Student: The target is the molybdopterin synthase catalytic subunit from Pseudomonadota.

Target sequence: MNAPAASQRTDIRVQQADFDLSQELAALRAGDGRVGAVVSFVGTVRDLNEGAQVTEMELEHYPGMTEKALEDIVAQARARWPLYGVLVIHRVGPLQPLDQIVLVACSSAHRGEAFAACEFIMDYLKTDAPFWKKEQTPNGARWVDARSSDDSAKQKWANS

Starting binder sequence: GRLRFKKLPVELDSGRTVYAHFAVLEDPDAPIDDERVVDAIIRLPGGIVGFVFDPAETTLADAIRVIARQ

The two are predicted to dock like this:
Amino acid sequence: MNAPAASQRTDIRVQQADFDLSQELAALRAGDGRVGAVVSFVGTVRDLNEGAQVTEMELEHYPGMTEKALEDIVAQARARWPLYGVLVIHRVGPLQPLDQIVLVACSSAHRGEAFAACEFIMDYLKTDAPFWKKEQTPNGARWVDARSSDDSAKQKWANS
Amino acid sequence: GRLRFKKLPVELDSGRTVYAHFAVLEDPDAPIDDERVVDAIIRLPGGIVGFVFDPAETTLADAIRVIARQ
């Protein structure tokens, strides 16, 4: 009797709603006895404005293309490492300092694959997925493209 | 081919540079500018502008020229 093909879980969500880290990590490995490691990254809104002002932040994306870009990034990670579960949640809309922005989580047999995949996905997400940040200025709000300085983060993956 | 997503700078006719996000049909045997484009988007001060292309007719070089006219 042949063993069934190994199951894989990919969950990619772009949403305004917050997420529960503990619940999401538990779901990522639920019932999967193959999992020996889960690595996650949570990005948050930093409160680094000078003085007492609180900077409001808003994120926008392009529905359809954003999700497909994230799917392609995850597919590239899976081509490099044997992963079981992959979760990407990215928030959009208005956010406040300290809010969670993004969760990337990977499960795998051993920690090396999960660490590498999590870092790879974040590096490519920050450069290739179409997210924009709205900044508040004295002259009103404006939309800022992602900084191209993150393009160098992908260079460490070019040889693999 | 497989869809790939690329972010590239495009100089508009106004002289302003924007970053455009392209969905392309990857072709490892073709020069980058000859890859075929399905979609592109840019962010302008007034909003996001989307472009839908026929990949049978549109290379990346063609799409860049269309975007530059914004």

All structures and effects of edits here are computed predictions, not measurements.

If we make Phe51Leu in the binder, do we lose affinity?

Tutor: Yes, predicted affinity falls. Phe51, on the binder's fourth strand, has no lasting contact with the target, yet the leucine candidate cannot be placed with confidence. Contacts don't explain this, though the ring may support the binder's fold. The starting sequence remains our template, the best design so far.

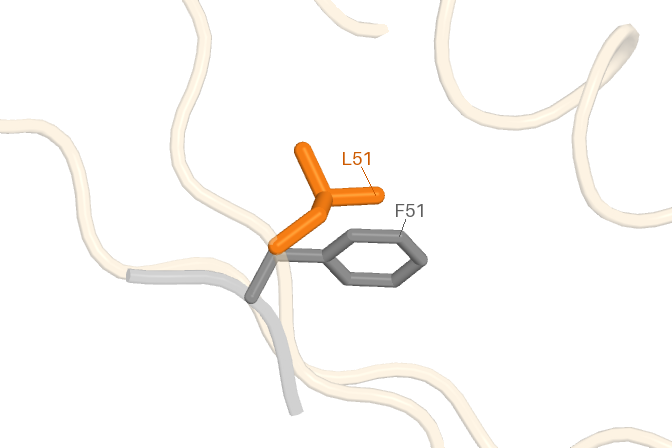
Phe51Leu, with no target residue near enough to draw; close-ups show old side chains in gray, new ones in orange and target residues in blue. Only one of the repeated predictions is pictured each time, with dashes for its possible hydrogen bonds; the discussion ignores those that don't recur across predictions.

Student: True or false: the Ile41Leu + Ile48Leu candidate binds less tightly than the template does.

Tutor: True, it is predicted to bind far less tightly. Ile41, on the third strand, rests against the target's Tyr62, Met65, Pro130 and Trp132, while Ile48, on the fourth, meets its Glu60, Tyr62 and Trp132. With both leucines, no reliable binding position emerges. Isoleucine's branching may suit these strands better, but neither edit can be blamed alone.

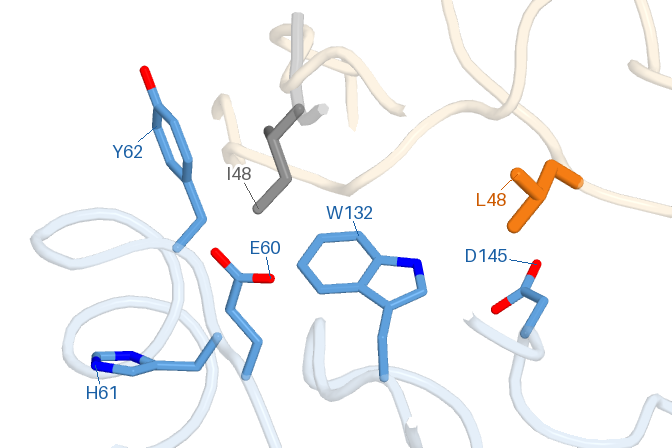
Ile48Leu, overlaid on the template's pose, with target Glu60, Tyr62 and Trp132.

Student: What would you expect Arg4Gln + Lys7Glu to do to the strength of binding, if anything?

Tutor: Probably weaken it greatly. On the binder's first strand, Arg4 forms a salt bridge with target Asp72 and leans on target Gln76, while Lys7 grazes the target's Thr127, Ala146 and Arg147. The candidate's placement is uncertain. Removing two positive charges and adding a negative one plausibly suits this acidic surface poorly.

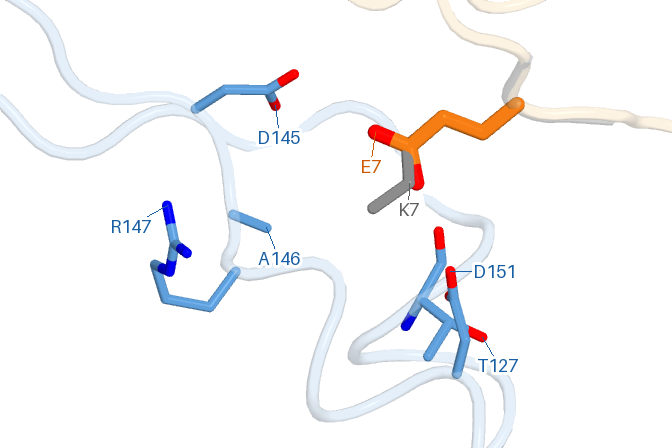
Lys7Glu, overlaid on the template's pose, with target Thr127, Ala146, Arg147 and Asp151.

Student: Does Arg43Trp compromise recognition of the target?

Tutor: Yes, predicted recognition is badly compromised. Arg43, on the third strand, pairs with the target's Glu60 and lies against its Trp132 and Trp143. Tryptophan is bulky and cannot supply that salt bridge, which may be why no convincing complex forms.

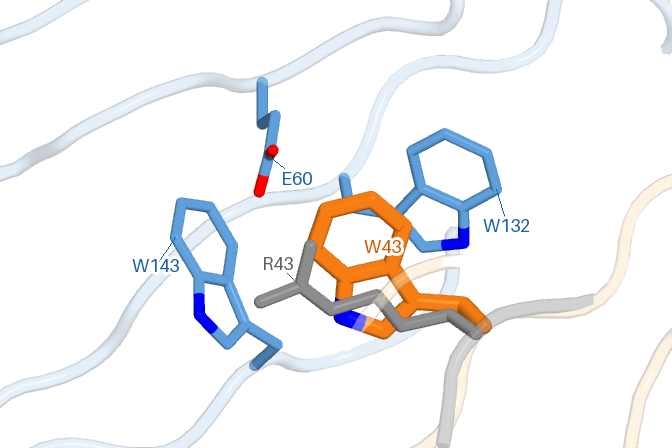
Arg43Trp, overlaid on the template's pose, with target Glu60, Trp132 and Trp143.

Student: Is Leu3Asn + Phe5Met likely to strengthen binding?

Tutor: No, it probably weakens it severely. On the first strand, Leu3 only brushes target Asp72, but Phe5 sits against the target's helical Met65, Lys68, Ala69 and Asp72. The candidate has no dependable binding position. Losing the ring is a plausible cause, although a polar asparagine could also unsettle the strand.

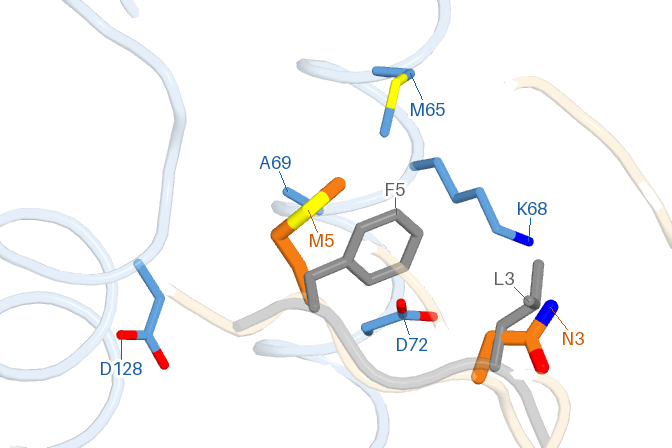
Leu3Asn + Phe5Met, with target Met65, Lys68, Ala69 and Asp72.

Student: Is binding better after Ala40Tyr, or not?

Tutor: Not better; it's predicted to be worse. Ala40, on the third strand, makes no consistent target contact, and where the tyrosine candidate sits is unclear. Contacts offer no explanation, but the binder may lack room for a large ring here.

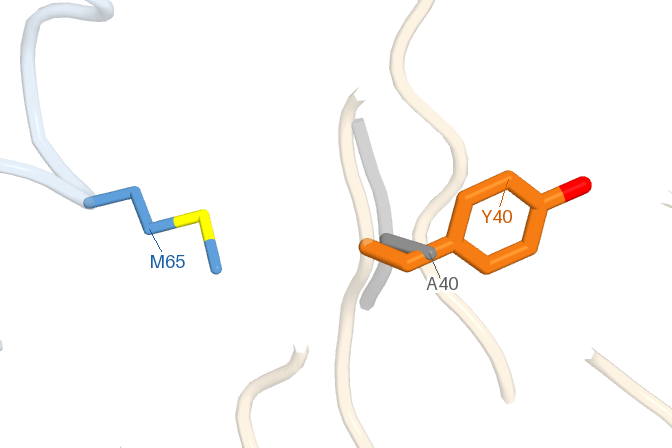
Ala40Tyr, with target Met65.

Student: If we make Lys7Arg + Arg16Tyr, do we lose affinity?

Tutor: No, we are predicted to gain it. Where Lys7 only skimmed the surface, Arg7 settles against the target's Thr127 and Ala146, hydrogen-bonds to that alanine's backbone and forms a salt bridge with target Asp151. Binder position 16, on the second strand, has no stable target contact before or after. Arginine's broad, charged tip is thus the likelier contributor, though the edits aren't separated here. Both enter the template.

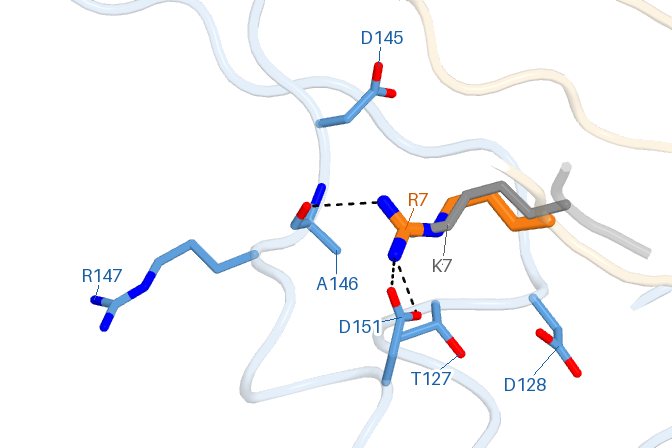
Lys7Arg, with target Thr127, Ala146 and Asp151.

Student: True or false: the Arg7Lys + Arg43Lys candidate binds less tightly than the template does.

Tutor: True, its modelled binding is weaker. Lys7 touches the target's Thr127 and Ala146 and hydrogen-bonds to the threonine's backbone, but the bridge to target Asp151 is gone. Lys43 keeps arginine's partners, and binder His21 and Ile48 gain contacts with target Trp132 and Glu60, respectively. That points toward position 7 without isolating it.

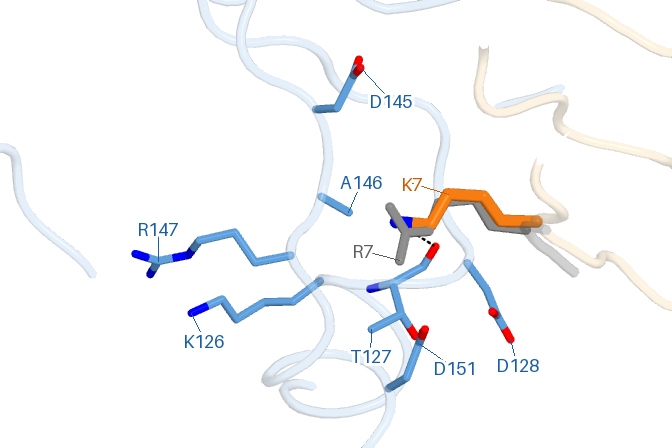
Arg7Lys, with target Thr127, Ala146 and Asp151.

Student: What would you expect Asp39Glu to do to the strength of binding?

Tutor: Probably strengthen it greatly. Asp39, on the third strand, hardly reaches target Met65, whereas Glu39 rests against it. The charge is unchanged, so the benefit plausibly comes from the extra methylene, which gives more reach and more nonpolar surface to meet methionine. Glu39 joins the template.

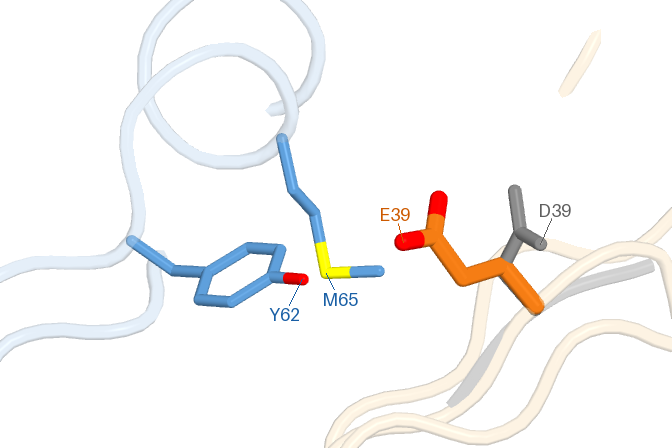
Asp39Glu, with target Tyr62 and Met65.

Student: Does Ile41Lys + Arg43Lys compromise recognition of the target?

Tutor: Yes, recognition is expected to suffer heavily. In the template, Ile41 covers the target's Tyr62, Met65, Pro130 and Trp132, and Arg43 pairs with target Glu60; the candidate yields no trustworthy arrangement. Since Lys43 kept that pairing earlier, I suspect the cost of burying Lys41's charge in a nonpolar patch, though both edits may contribute.

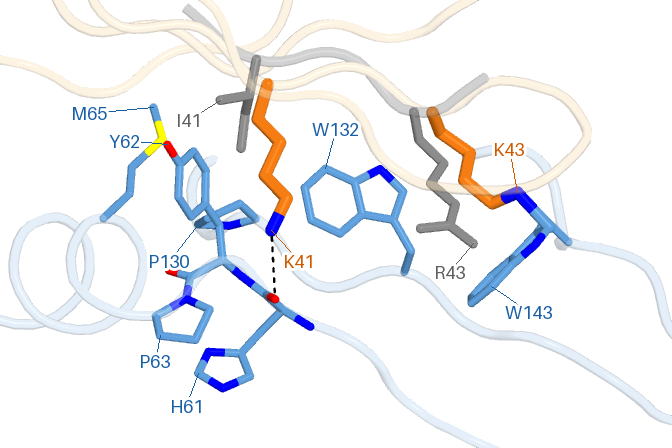
Ile41Lys + Arg43Lys, with target Tyr62, Met65, Pro130, Trp132 and Trp143.

Student: Is Arg4Ser likely to strengthen binding?

Tutor: No, it probably weakens it sharply. Ser4 scarcely touches target Asp72, giving up arginine's salt bridge there and its contact with target Gln76. This edit stands alone, so it suggests that the first strand needs a long, positive side chain here to reach the target's helix.

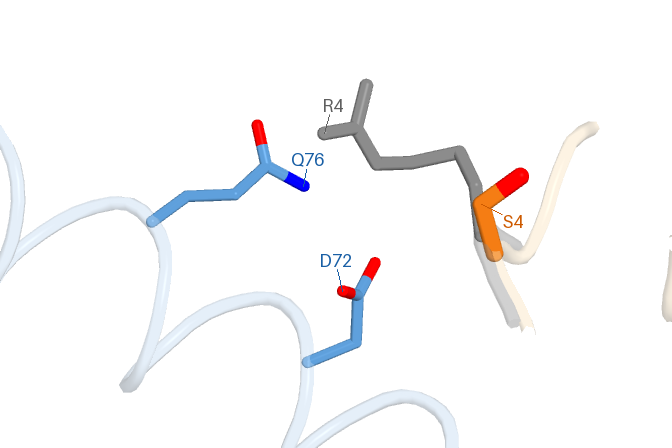
Arg4Ser, with target Asp72 and Gln76.

Student: Is binding better after Phe5Tyr + Tyr19Ala, or not?

Tutor: It's predicted to be much worse. Tyr5 meets the same target helix residues as Phe5, while Ala19, on the second strand, loses tyrosine's light touch on the target's Ala146 and Asp151. Such modest changes don't account for the drop. The added hydroxyl may fit poorly, or Tyr19 may brace its neighbours.

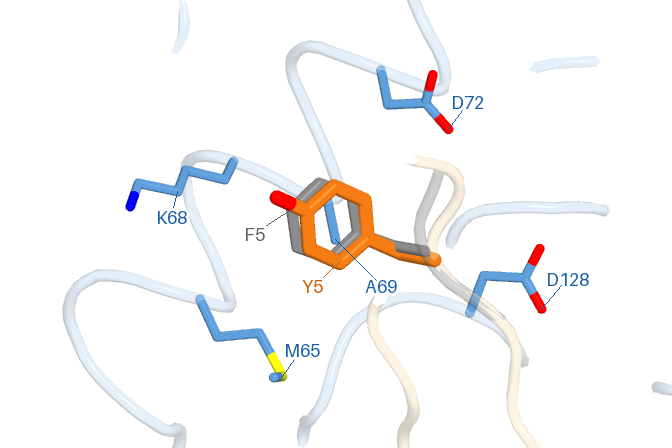
Phe5Tyr, with target Met65, Lys68, Ala69 and Asp72.

Student: If we make Lys6Met, do we lose affinity?

Tutor: Yes, computed affinity falls. At this first-strand position, lysine and methionine both just graze target Asp128, so contacts leave the loss unexplained. Lysine's charge might attract the aspartate from a distance, which methionine cannot do.

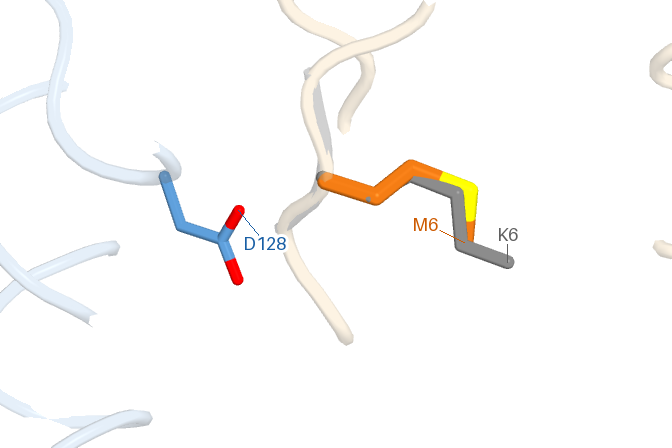
Lys6Met, with target Asp128.

Student: True or false: the Leu3Tyr candidate binds less tightly than the template does.

Tutor: True, and by a wide predicted margin. Like leucine, Tyr3 makes only glancing contact with target Asp72. The contacts reveal no cause, but this first-strand position appears sensitive despite lying at the fringe of the interface.

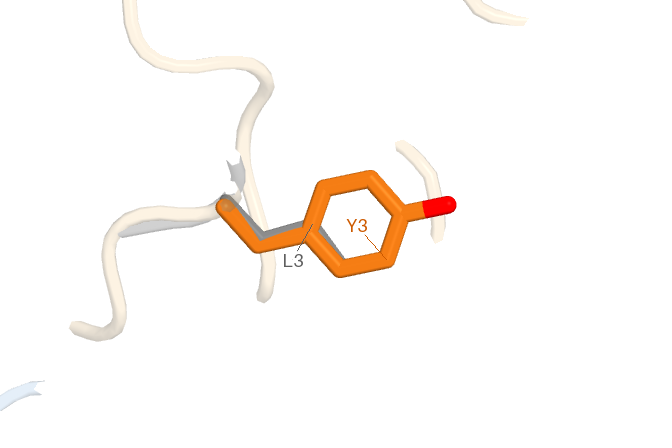
Leu3Tyr, with no target residue near enough to draw.

Student: What would you expect Ile41Ala to do to binding, if anything?

Tutor: Probably strengthen it. Ala41 keeps target Tyr62 but gives up the target's Met65, Pro130 and Trp132. Meanwhile His21, on the binder's second strand, gains contact with that same Met65 and Trp132. A small, uncharged side chain may let the neighbouring strand settle closer. Ala41 goes into the template.

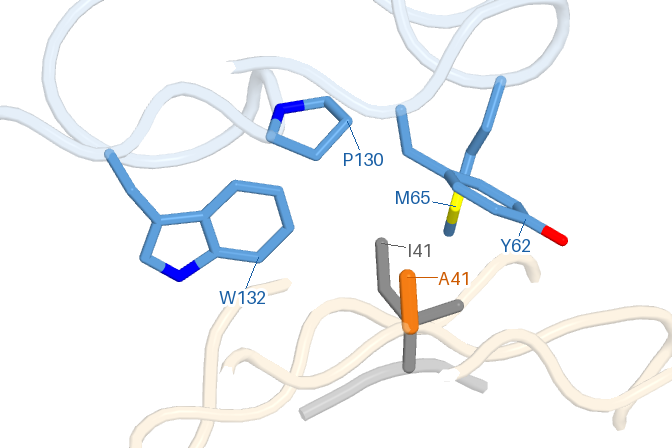
Ile41Ala, with target Tyr62, Met65, Pro130 and Trp132.

Student: Does Lys6Arg compromise recognition of the target?

Tutor: Yes, modelled recognition is severely compromised. Arg6 brushes target Asp128 just as lysine does. Elsewhere, binder Glu39 gains a hydrogen bond to target Tyr62, and binder His21 loses contact with target Met65. The cause is unclear, but with methionine and arginine both faring worse, lysine's shape may matter as well as its charge.

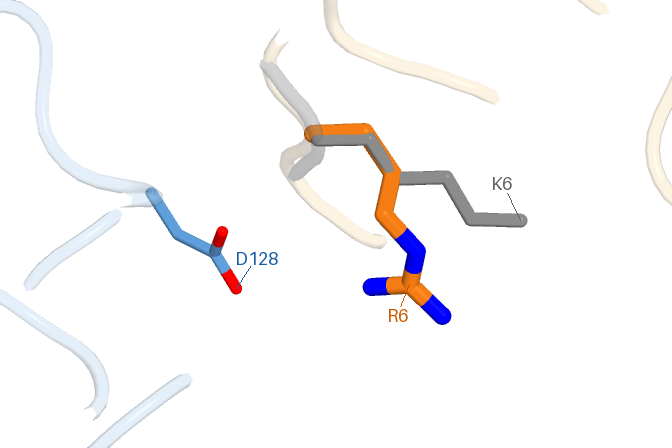
Lys6Arg, with target Asp128.

Student: Is Glu57Thr likely to strengthen binding?

Tutor: No, it is probably neutral. Position 57 lies in a binder loop, where neither side chain engages the target steadily, which presumably makes the lost charge unimportant. The template keeps Glu57.

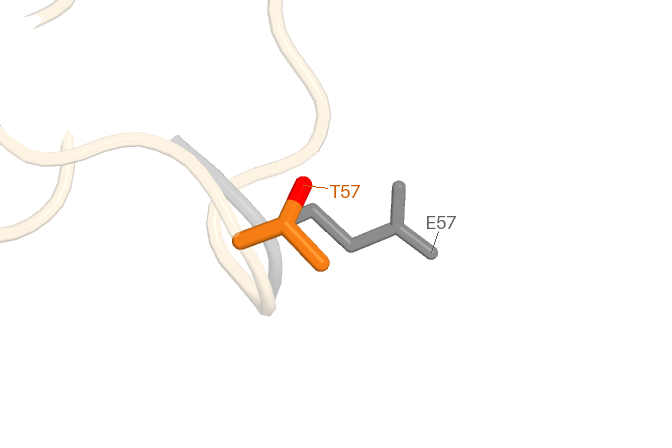
Glu57Thr, with no target residue near enough to draw.

Student: Is binding better after Arg43Glu, or not?

Tutor: It's expected to be far worse. Glu43 still lies against the target's Trp132 and Trp143, even hydrogen-bonding to the latter, but loses the salt bridge to target Glu60. Binder Ala41 gains target Trp132, while binder His21 and Ile48 lose target Met65 and Tyr62, respectively. Repulsion between the glutamates plausibly shifts the interface.

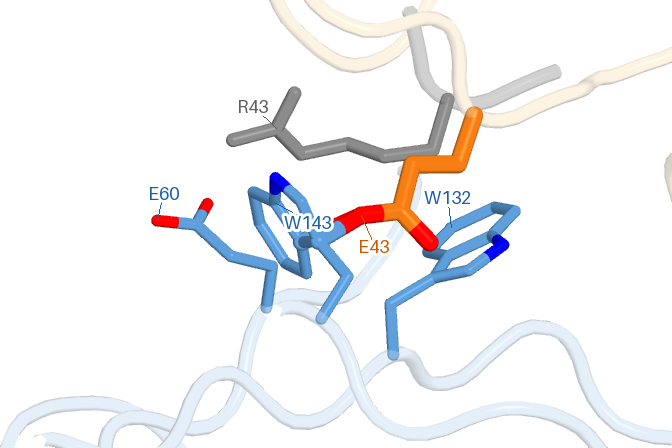
Arg43Glu, with target Glu60, Trp132 and Trp143.

Student: Which design comes out best overall?

Tutor: The template carrying Lys7Arg + Arg16Tyr + Asp39Glu + Ile41Ala. Its interface is confidently modelled, and its predicted binding is far better than the starting binder's.

Final sequence: GRLRFKRLPVELDSGYTVYAHFAVLEDPDAPIDDERVVEAAIRLPGGIVGFVFDPAETTLADAIRVIARQ

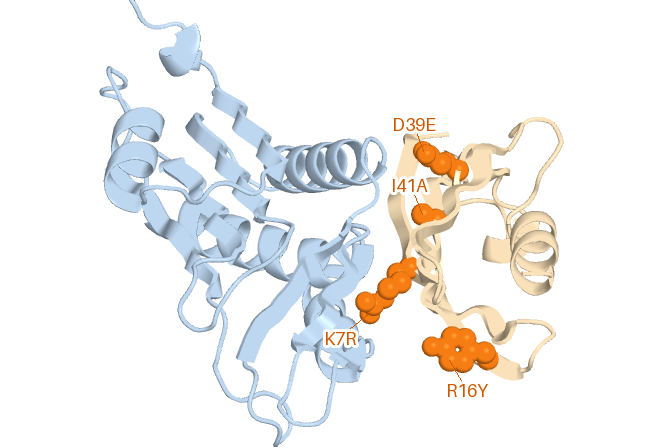
The whole final complex, with the target pale blue, the binder pale orange and side chains that differ from the start as orange spheres.

Student: So what does this target want from a binder?

Tutor: The predictions favor long, positive side chains that reach its acidic residues: binder Arg4 for target Asp72, binder Arg43 for target Glu60 and the nearby tryptophans, and probably binder Arg7 for target Asp151.

They also favor a close fit over the target's Tyr62, Met65, Pro130 and Trp132. The binder covers this patch with a small Ala41, the ring of His21, a branched Ile48 and Glu39, which reaches further than aspartate. Its Phe5 lays a nonpolar ring on the target's helix, though Phe5 and Ile48 are only changed alongside other residues, and His21 is never varied.

They argue against serine at binder position 4, glutamate or tryptophan at 43, and probably a buried charge at 41. They also favor keeping the binder's Leu3, Lys6, Ala40 and Phe51, since a residue with little target contact is not necessarily free to change.